The target is a DUF2750 domain-containing protein from Paraferrimonas.

Target sequence: MTADNRFKQTINAIKQAKQVWILVDEHGCVMLNSDDEDCVPVWSSQQDAQAFAVEEWQHCQAKAIKLSDWRSRWSRGLEQDDLAVVVHPDNDGMGVVVDAMEFDFELSKR

Starting nanobody, numbered sequentially along the chain: QVQLVESGGGLVQAGGSLRLSCAASGSRIIFYAVGWYRQAPGKQRELVAAINLLDITKYADSVKGRFTLSRDNAKNTVYLQMNSLKPEDTAVYYCNVGGEDGYWGQGTQVTVSS

The predicted pose of the binder on its target:
Amino acid sequence: MTADNRFKQTINAIKQAKQVWILVDEHGCVMLNSDDEDCVPVWSSQQDAQAFAVEEWQHCQAKAIKLSDWRSRWSRGLEQDDLAVVVHPDNDGMGVVVDAMEFDFELSKR
Amino acid sequence: QVQLVESGGGLVQAGGSLRLSCAASGSRIIFYAVGWYRQAPGKQRELVAAINLLDITKYADSVKGRFTLSRDNAKNTVYLQMNSLKPEDTAVYYCNVGGEDGYWGQGTQVTVSS
Repeated sequence: MTADNRFKQTINAIKQAKQVWILVDEHGCVMLNSDDEDCVPVWSSQQDAQAFAVEEWQHCQAKAIKLSDWRSRWSRGLEQDDLAVVVHPDNDGMGVVVDAMEFDFELSKR
Repeated sequence: QVQLVESGGGLVQAGGSLRLSCAASGSRIIFYAVGWYRQAPGKQRELVAAINLLDITKYADSVKGRFTLSRDNAKNTVYLQMNSLKPEDTAVYYCNVGGEDGYWGQGTQVTVSS
């Protein structure tokens, strides 16, 4: 499945489930570096998030954020800290990267 | 880049109360585990209270029932309410964001007199 198809399917599934999944560790929210940009990886389900938690990420746990909490609190924090979102990255950490407000806009459609 | 500034420490009689505050700047604390540690003279720094993003709260056995950790993500601030203080609680209290390898404040002295 292409990164663009994963992006579209994940956005739709998040809106349907009304929650965004992240990974957490002892420091807090897991972040990835992509092209010198810090990104928060997100998924639409616990299973998809846990599937990423292998090898160097095996200690991480999936956490659901209610869509309303994401849009009201997380989006603002991400924008303030200049953090991007990577949507359903593959095992190499590759996926569509969008800024926080573009991600929020995609969640607001329809 | 994250700076943490503790306040609310001081001298208090045994049985008294203090509320510690930790104002964070440079980053939003919503993304991090937060907590308080303390170090008494001649002792190693110890965990007092912490909460992670799974909302699991951990307290040192010596403070359970007396201390309450809280956070206000909107104010970017971490708190420690300390009640029924004992001389054994005398220490420098440090705010922590992001776990032991994360960010630390400079500490605030709490002294409990008998």

All structures and binding changes here come from computational predictions, and none is measured.

## Variant 1

Introduced into the starting nanobody, R28S/L54F/D101G is a large setback for predicted binding. Binder R28 originally hydrogen-bonds to target Q80 and D81, while binder L54 rests against target V24, Q61 and K63. Serine may be too short and phenylalanine too bulky, but the variant cannot be placed reliably, so the cause is uncertain. The starting sequence remains the working design.

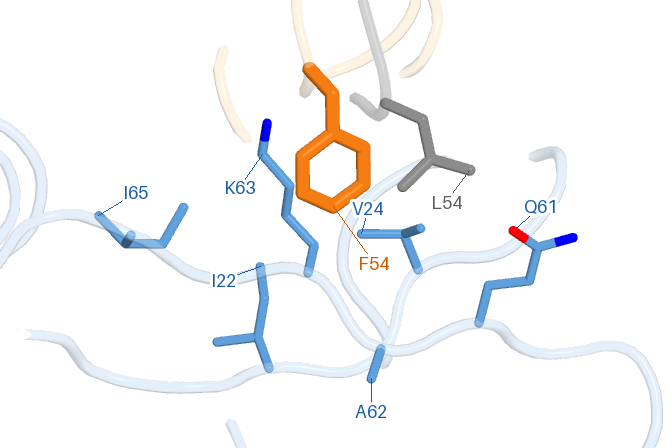
L54F, overlaid on the earlier pose near target V24, Q61 and K63, with the old side chain gray, the new one orange and target residues blue. Each close-up shows one of several predicted models, with close polar atoms joined by dashes; the text counts only contacts that most of the models share.

## Variant 2

For modelled binding, R28Y/Y32R/L53H/G98W is very harmful. In the working design, binder L53 lies against target V24, G28 and C29, and the binder's G98 backbone hydrogen-bonds to target H27. Polar histidine may suit the leucine's site poorly, and tryptophan may crowd CDR3, though no dependable complex emerges to test either idea.

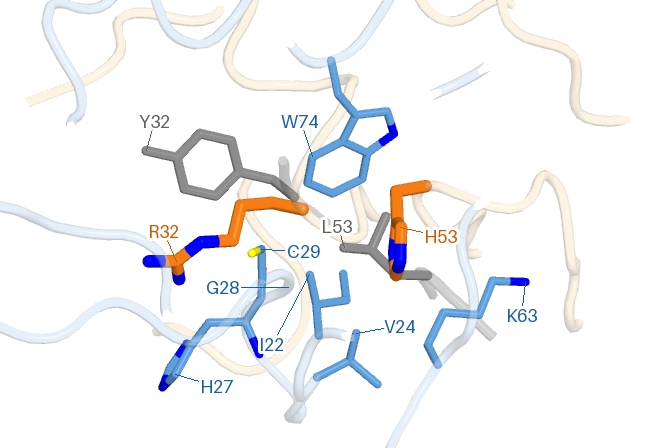
L53H and Y32R, overlaid on the earlier pose near target V24, H27, G28 and C29.

## Variant 3

The binder bearing R28T/Y32H/K58N is predicted to hold the target better than the working design does. Binder T28 gives up arginine's contact with target Q80, keeps the backbone hydrogen bond to target D81 and adds another bond to that aspartate, a natural partner for a hydroxyl. Binder S27 loses its own bond to D81, while binder A33 settles against target H27.

Binder H32 only grazes the target, and position 58 has no stable contact before or after. Threonine is thus a plausible source of the gain, but its effect is not isolated. All three substitutions enter the working design.

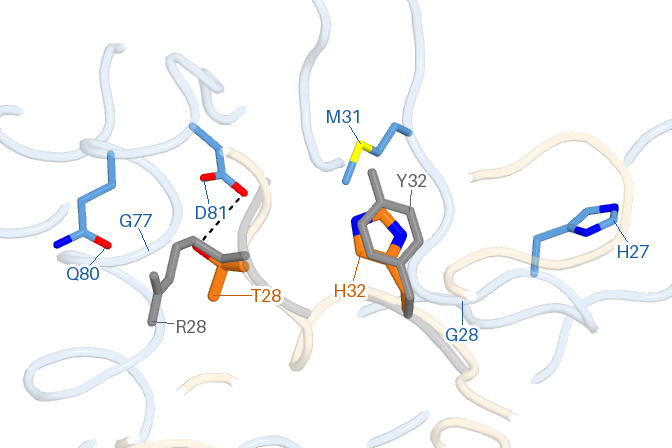
R28T and Y32H with target H27, M31, G77, Q80 and D81.

## Variant 4

Predicted affinity after F31I/A33Y/D55W/G98L is sharply reduced. In the working design, binder F31 nestles among target M31, W74, G77, L78, D81 and L83, and the backbones of binder F31 and A33 pair with those of target C29 and H27, respectively. Removing the ring while enlarging nearby side chains could disrupt this close fit, although the variant's placement is unresolved.

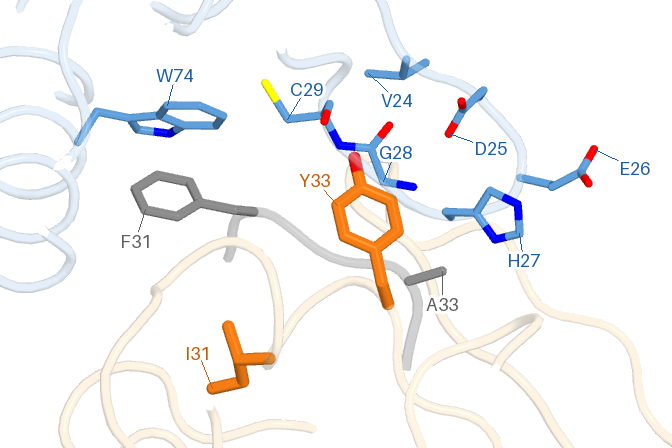
F31I and A33Y, overlaid on the earlier pose near target H27, C29 and W74.

## Variant 5

Following F31N/A33N/L53K/D55S, computed binding falls steeply. Binder F31 and L53 both occupy largely nonpolar sites, where burying an amide or a charge would probably be costly. Binder D55, salt-bridged to target K63 at the start, already lacks a lasting contact in the working design. No trustworthy structure shows what the new residues do.

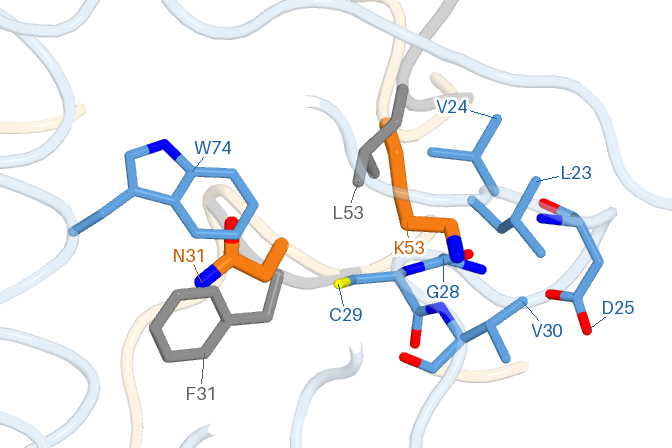
F31N and L53K, overlaid on the earlier pose near target V24, C29 and W74.

## Variant 6

In this binder, L53I/G98E/G99F is a major setback for expected binding. Binder L53 in the working design combines its packing with a backbone hydrogen bond to target K63, and both binder glycines lie by target H27. The variant has no clear binding orientation. Isoleucine's branching close to the backbone may fit badly, or CDR3 may lose useful flexibility.

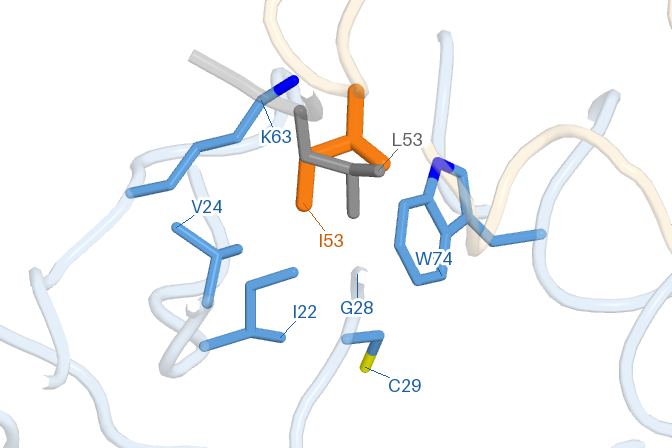
L53I with target V24, G28, C29 and K63.

## Variant 7

For predicted binding, S27R/F31L/H32Y/L54Y is harmful. Binder L31 keeps the backbone pairing and still meets target W74 and L78, but no longer reaches M31, G77, D81 or L83. Binder Y32 picks up target M31, and binder Y54 trades contact with target Q61 for a hydrogen bond to the target's A62 backbone. Binder R27 remains peripheral, and binder L53 loses its bond to target K63. The new contacts apparently cannot offset the losses.

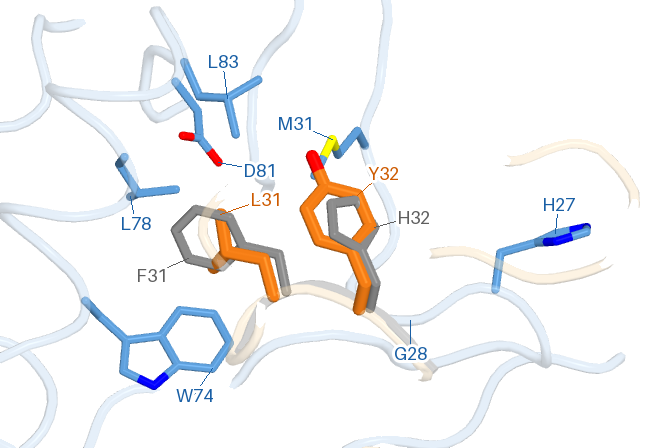
F31L and H32Y with target M31, W74, L78, D81 and L83.

## Variant 8

The binder carrying I30F/F31M/G98F is modelled to bind far worse than the working design. Binder F30 adds target G77 to its contacts with R73 and W74, and binder F98 retains the backbone bond to target H27. Methionine at binder position 31 covers much of the ring's site but loses target G77 and D81, while binder L53 loses its bond to target K63. A flexible chain may fill the site less well than a ring, though the contacts only partly explain so large a drop.

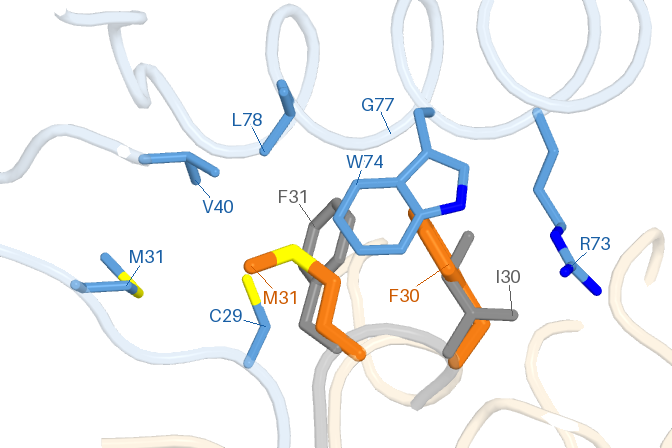
F31M and I30F with target M31, R73, W74, G77 and L78.

## Variant 9

Computed affinity after I30L/L54I/D55E is greatly reduced. Binder L30 still meets target R73 and W74, and position 55 stays disengaged. The visible change is at binder position 54, where isoleucine keeps target K63 but loses V24 and Q61. This suggests that side-chain shape matters on these target strands, beyond hydrophobicity alone.

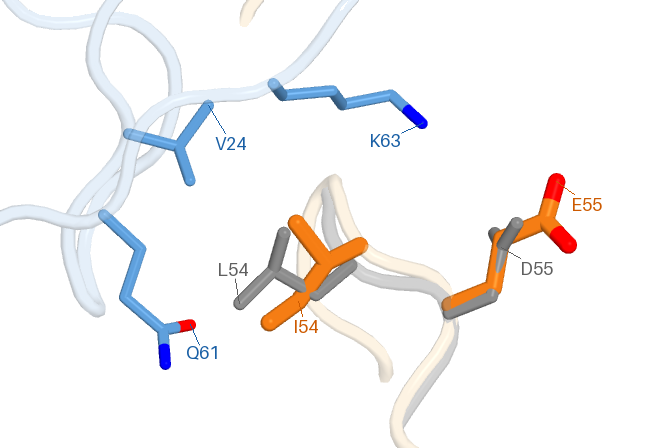
L54I and D55E with target V24, Q61 and K63.

## Variant 10

Following F31I/L54M/I56N/D101R, predicted binding is much weaker. Binder I31 preserves the backbone pairing with target C29, but its packing shrinks to target W74 alone. Binder M54 keeps leucine's partners, positions 56 and 101 stay out of stable contact, and a hydrogen bond to target D81 shifts from binder T28 to S27. An underfilled site at position 31 is the likeliest explanation.

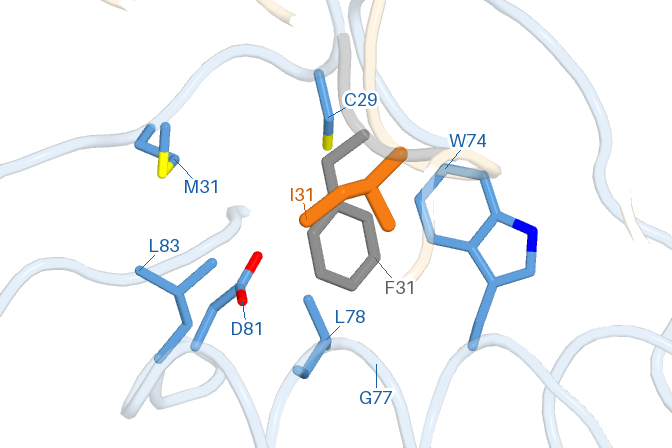
F31I with target C29, M31, W74, L78 and L83.

## Variant 11

Introduced into the working design, H32L/L53I/L54K/G98H is a severe setback for modelled binding. Both CDR2 leucines that cover target V24 are replaced, and binder K54 would bring a positive charge near target K63. Poorer packing and repulsion are possible causes, but the predicted complex is too uncertain to confirm them.

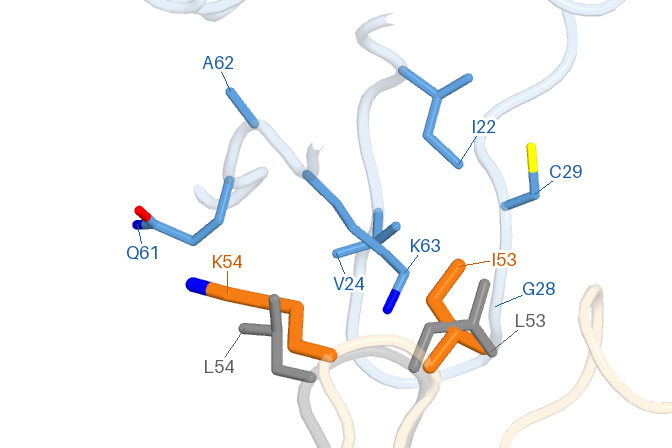
L53I and L54K with target V24, C29, Q61 and K63.

## Variant 12

For computed binding, S27L/T28V/A33Q/L53F is highly damaging. Valine lacks the hydroxyl that binder T28 can offer target D81, glutamine adds bulk where binder A33 sits against target H27, and phenylalanine may overfill the space beside target V24. With no settled placement for the variant, these remain inferences.

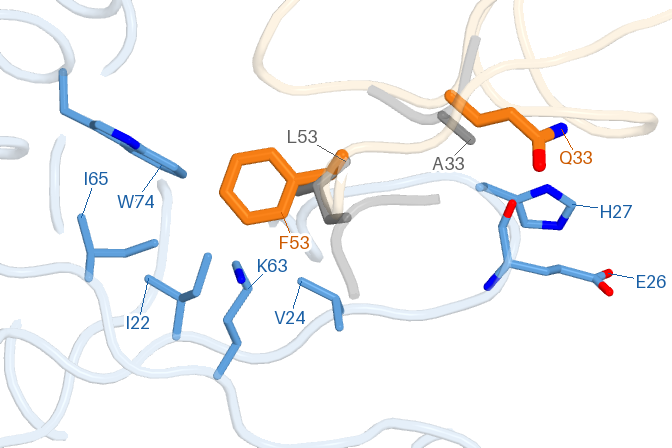
L53F and A33Q with target V24, H27, K63 and W74.

## Variant 13

The binder bearing V34L/G99L/D101R/G102D is expected to bind better than the working design. Binder L99 brushes target E26 as well as H27, whereas glycine only skimmed H27. Binder positions 34, 101 and 102 make no persistent contact before or after. The contacts do not explain the gain, which might reflect a change in loop shape or support. All four substitutions are carried forward.

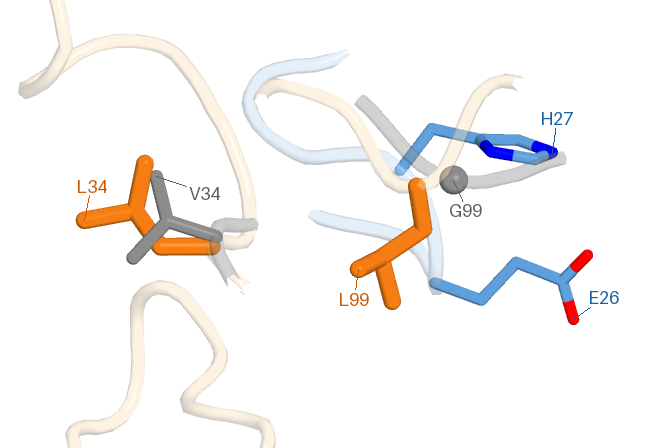
G99L and V34L with target E26 and H27.

## Variant 14

Modelled affinity after G26D/T28N/L53F is far lower. Aspartate at binder position 26 would put a negative charge near target D81, and asparagine may not reproduce binder T28's hydrogen bonds to that residue. Phenylalanine may again be too large for binder position 53. The variant yields no credible complex in which to separate these effects.

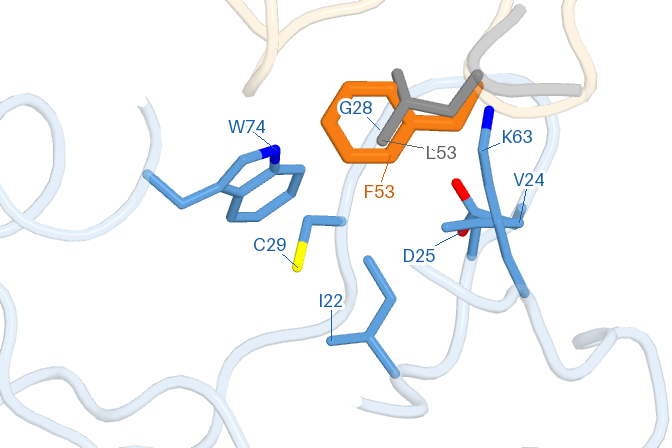
L53F with target V24, G28, C29 and K63.

## Variant 15

Following F31L/L53F/L54V, expected binding drops heavily. The substitutions keep nonpolar character but reshape the binder surfaces facing both the target's W74 helix and its V24 strand. No convincing binding mode is found, consistent with these sites needing particular shapes.

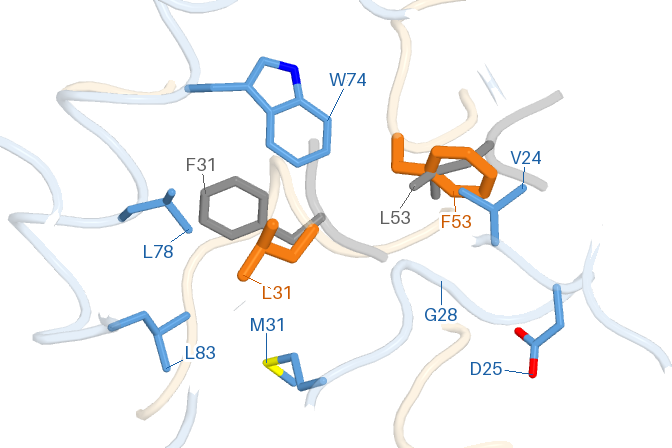
F31L and L53F with target V24, M31, W74, L78 and L83.

## Variant 16

In this binder, H32Y/I56N/L99G/R101T is roughly neutral for predicted binding. Binder Y32 leans on target M31, and binder F31 regains a contact with that methionine that the working design lacks. Binder G99 loses the faint touch on target E26, while positions 56 and 101 remain disengaged. Small gains and losses may cancel, and the working design is kept.

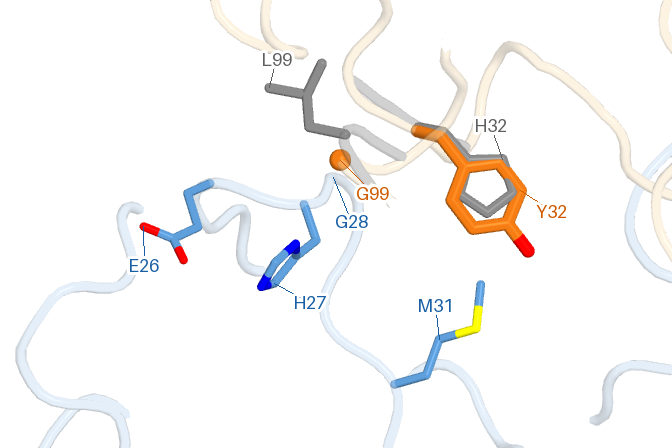
H32Y and L99G with target E26, H27, G28 and M31.

## Final design

The best design is variant 13, which combines R28T/Y32H/K58N with V34L/G99L/D101R/G102D. It is predicted to bind far better than the start, with a confidently modelled interface.

Final sequence: QVQLVESGGGLVQAGGSLRLSCAASGSTIIFHALGWYRQAPGKQRELVAAINLLDITNYADSVKGRFTLSRDNAKNTVYLQMNSLKPEDTAVYYCNVGLERDYWGQGTQVTVSS

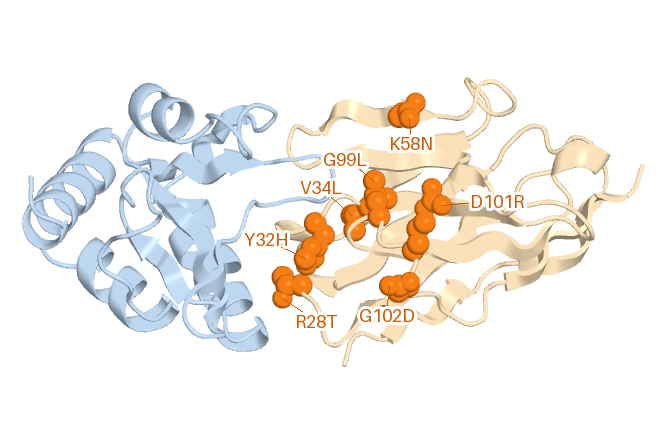
The final complex, with the target pale blue, the binder pale orange and side chains that differ from the start as orange spheres.

## What the predictions favor

Because every variant changes several residues, preferences at single positions are inferred. In CDR1, the predictions favor phenylalanine at binder position 31, its ring against target W74, G77, L78, D81 and L83 and its backbone paired with target C29. Around it, they favor a small hydrogen-bonding threonine at 28 for target D81, nonpolar isoleucine at 30 against target R73 and W74, and compact alanine at 33 for backbone pairing with target H27.

In CDR2, leucines at binder positions 53 and 54 suit the target surface around V24 and K63. In CDR3, glycine is favored at 98, where the backbone bonds to target H27. Binder positions 32, 99 and 101 tolerate more variety.

The changes to avoid are replacing the ring at binder position 31 with an aliphatic or polar side chain, enlarging 33 or 98, and altering the branching, size or charge at 53 and 54. Every variant containing such a substitution is predicted to bind worse, even when the new residue is also hydrophobic.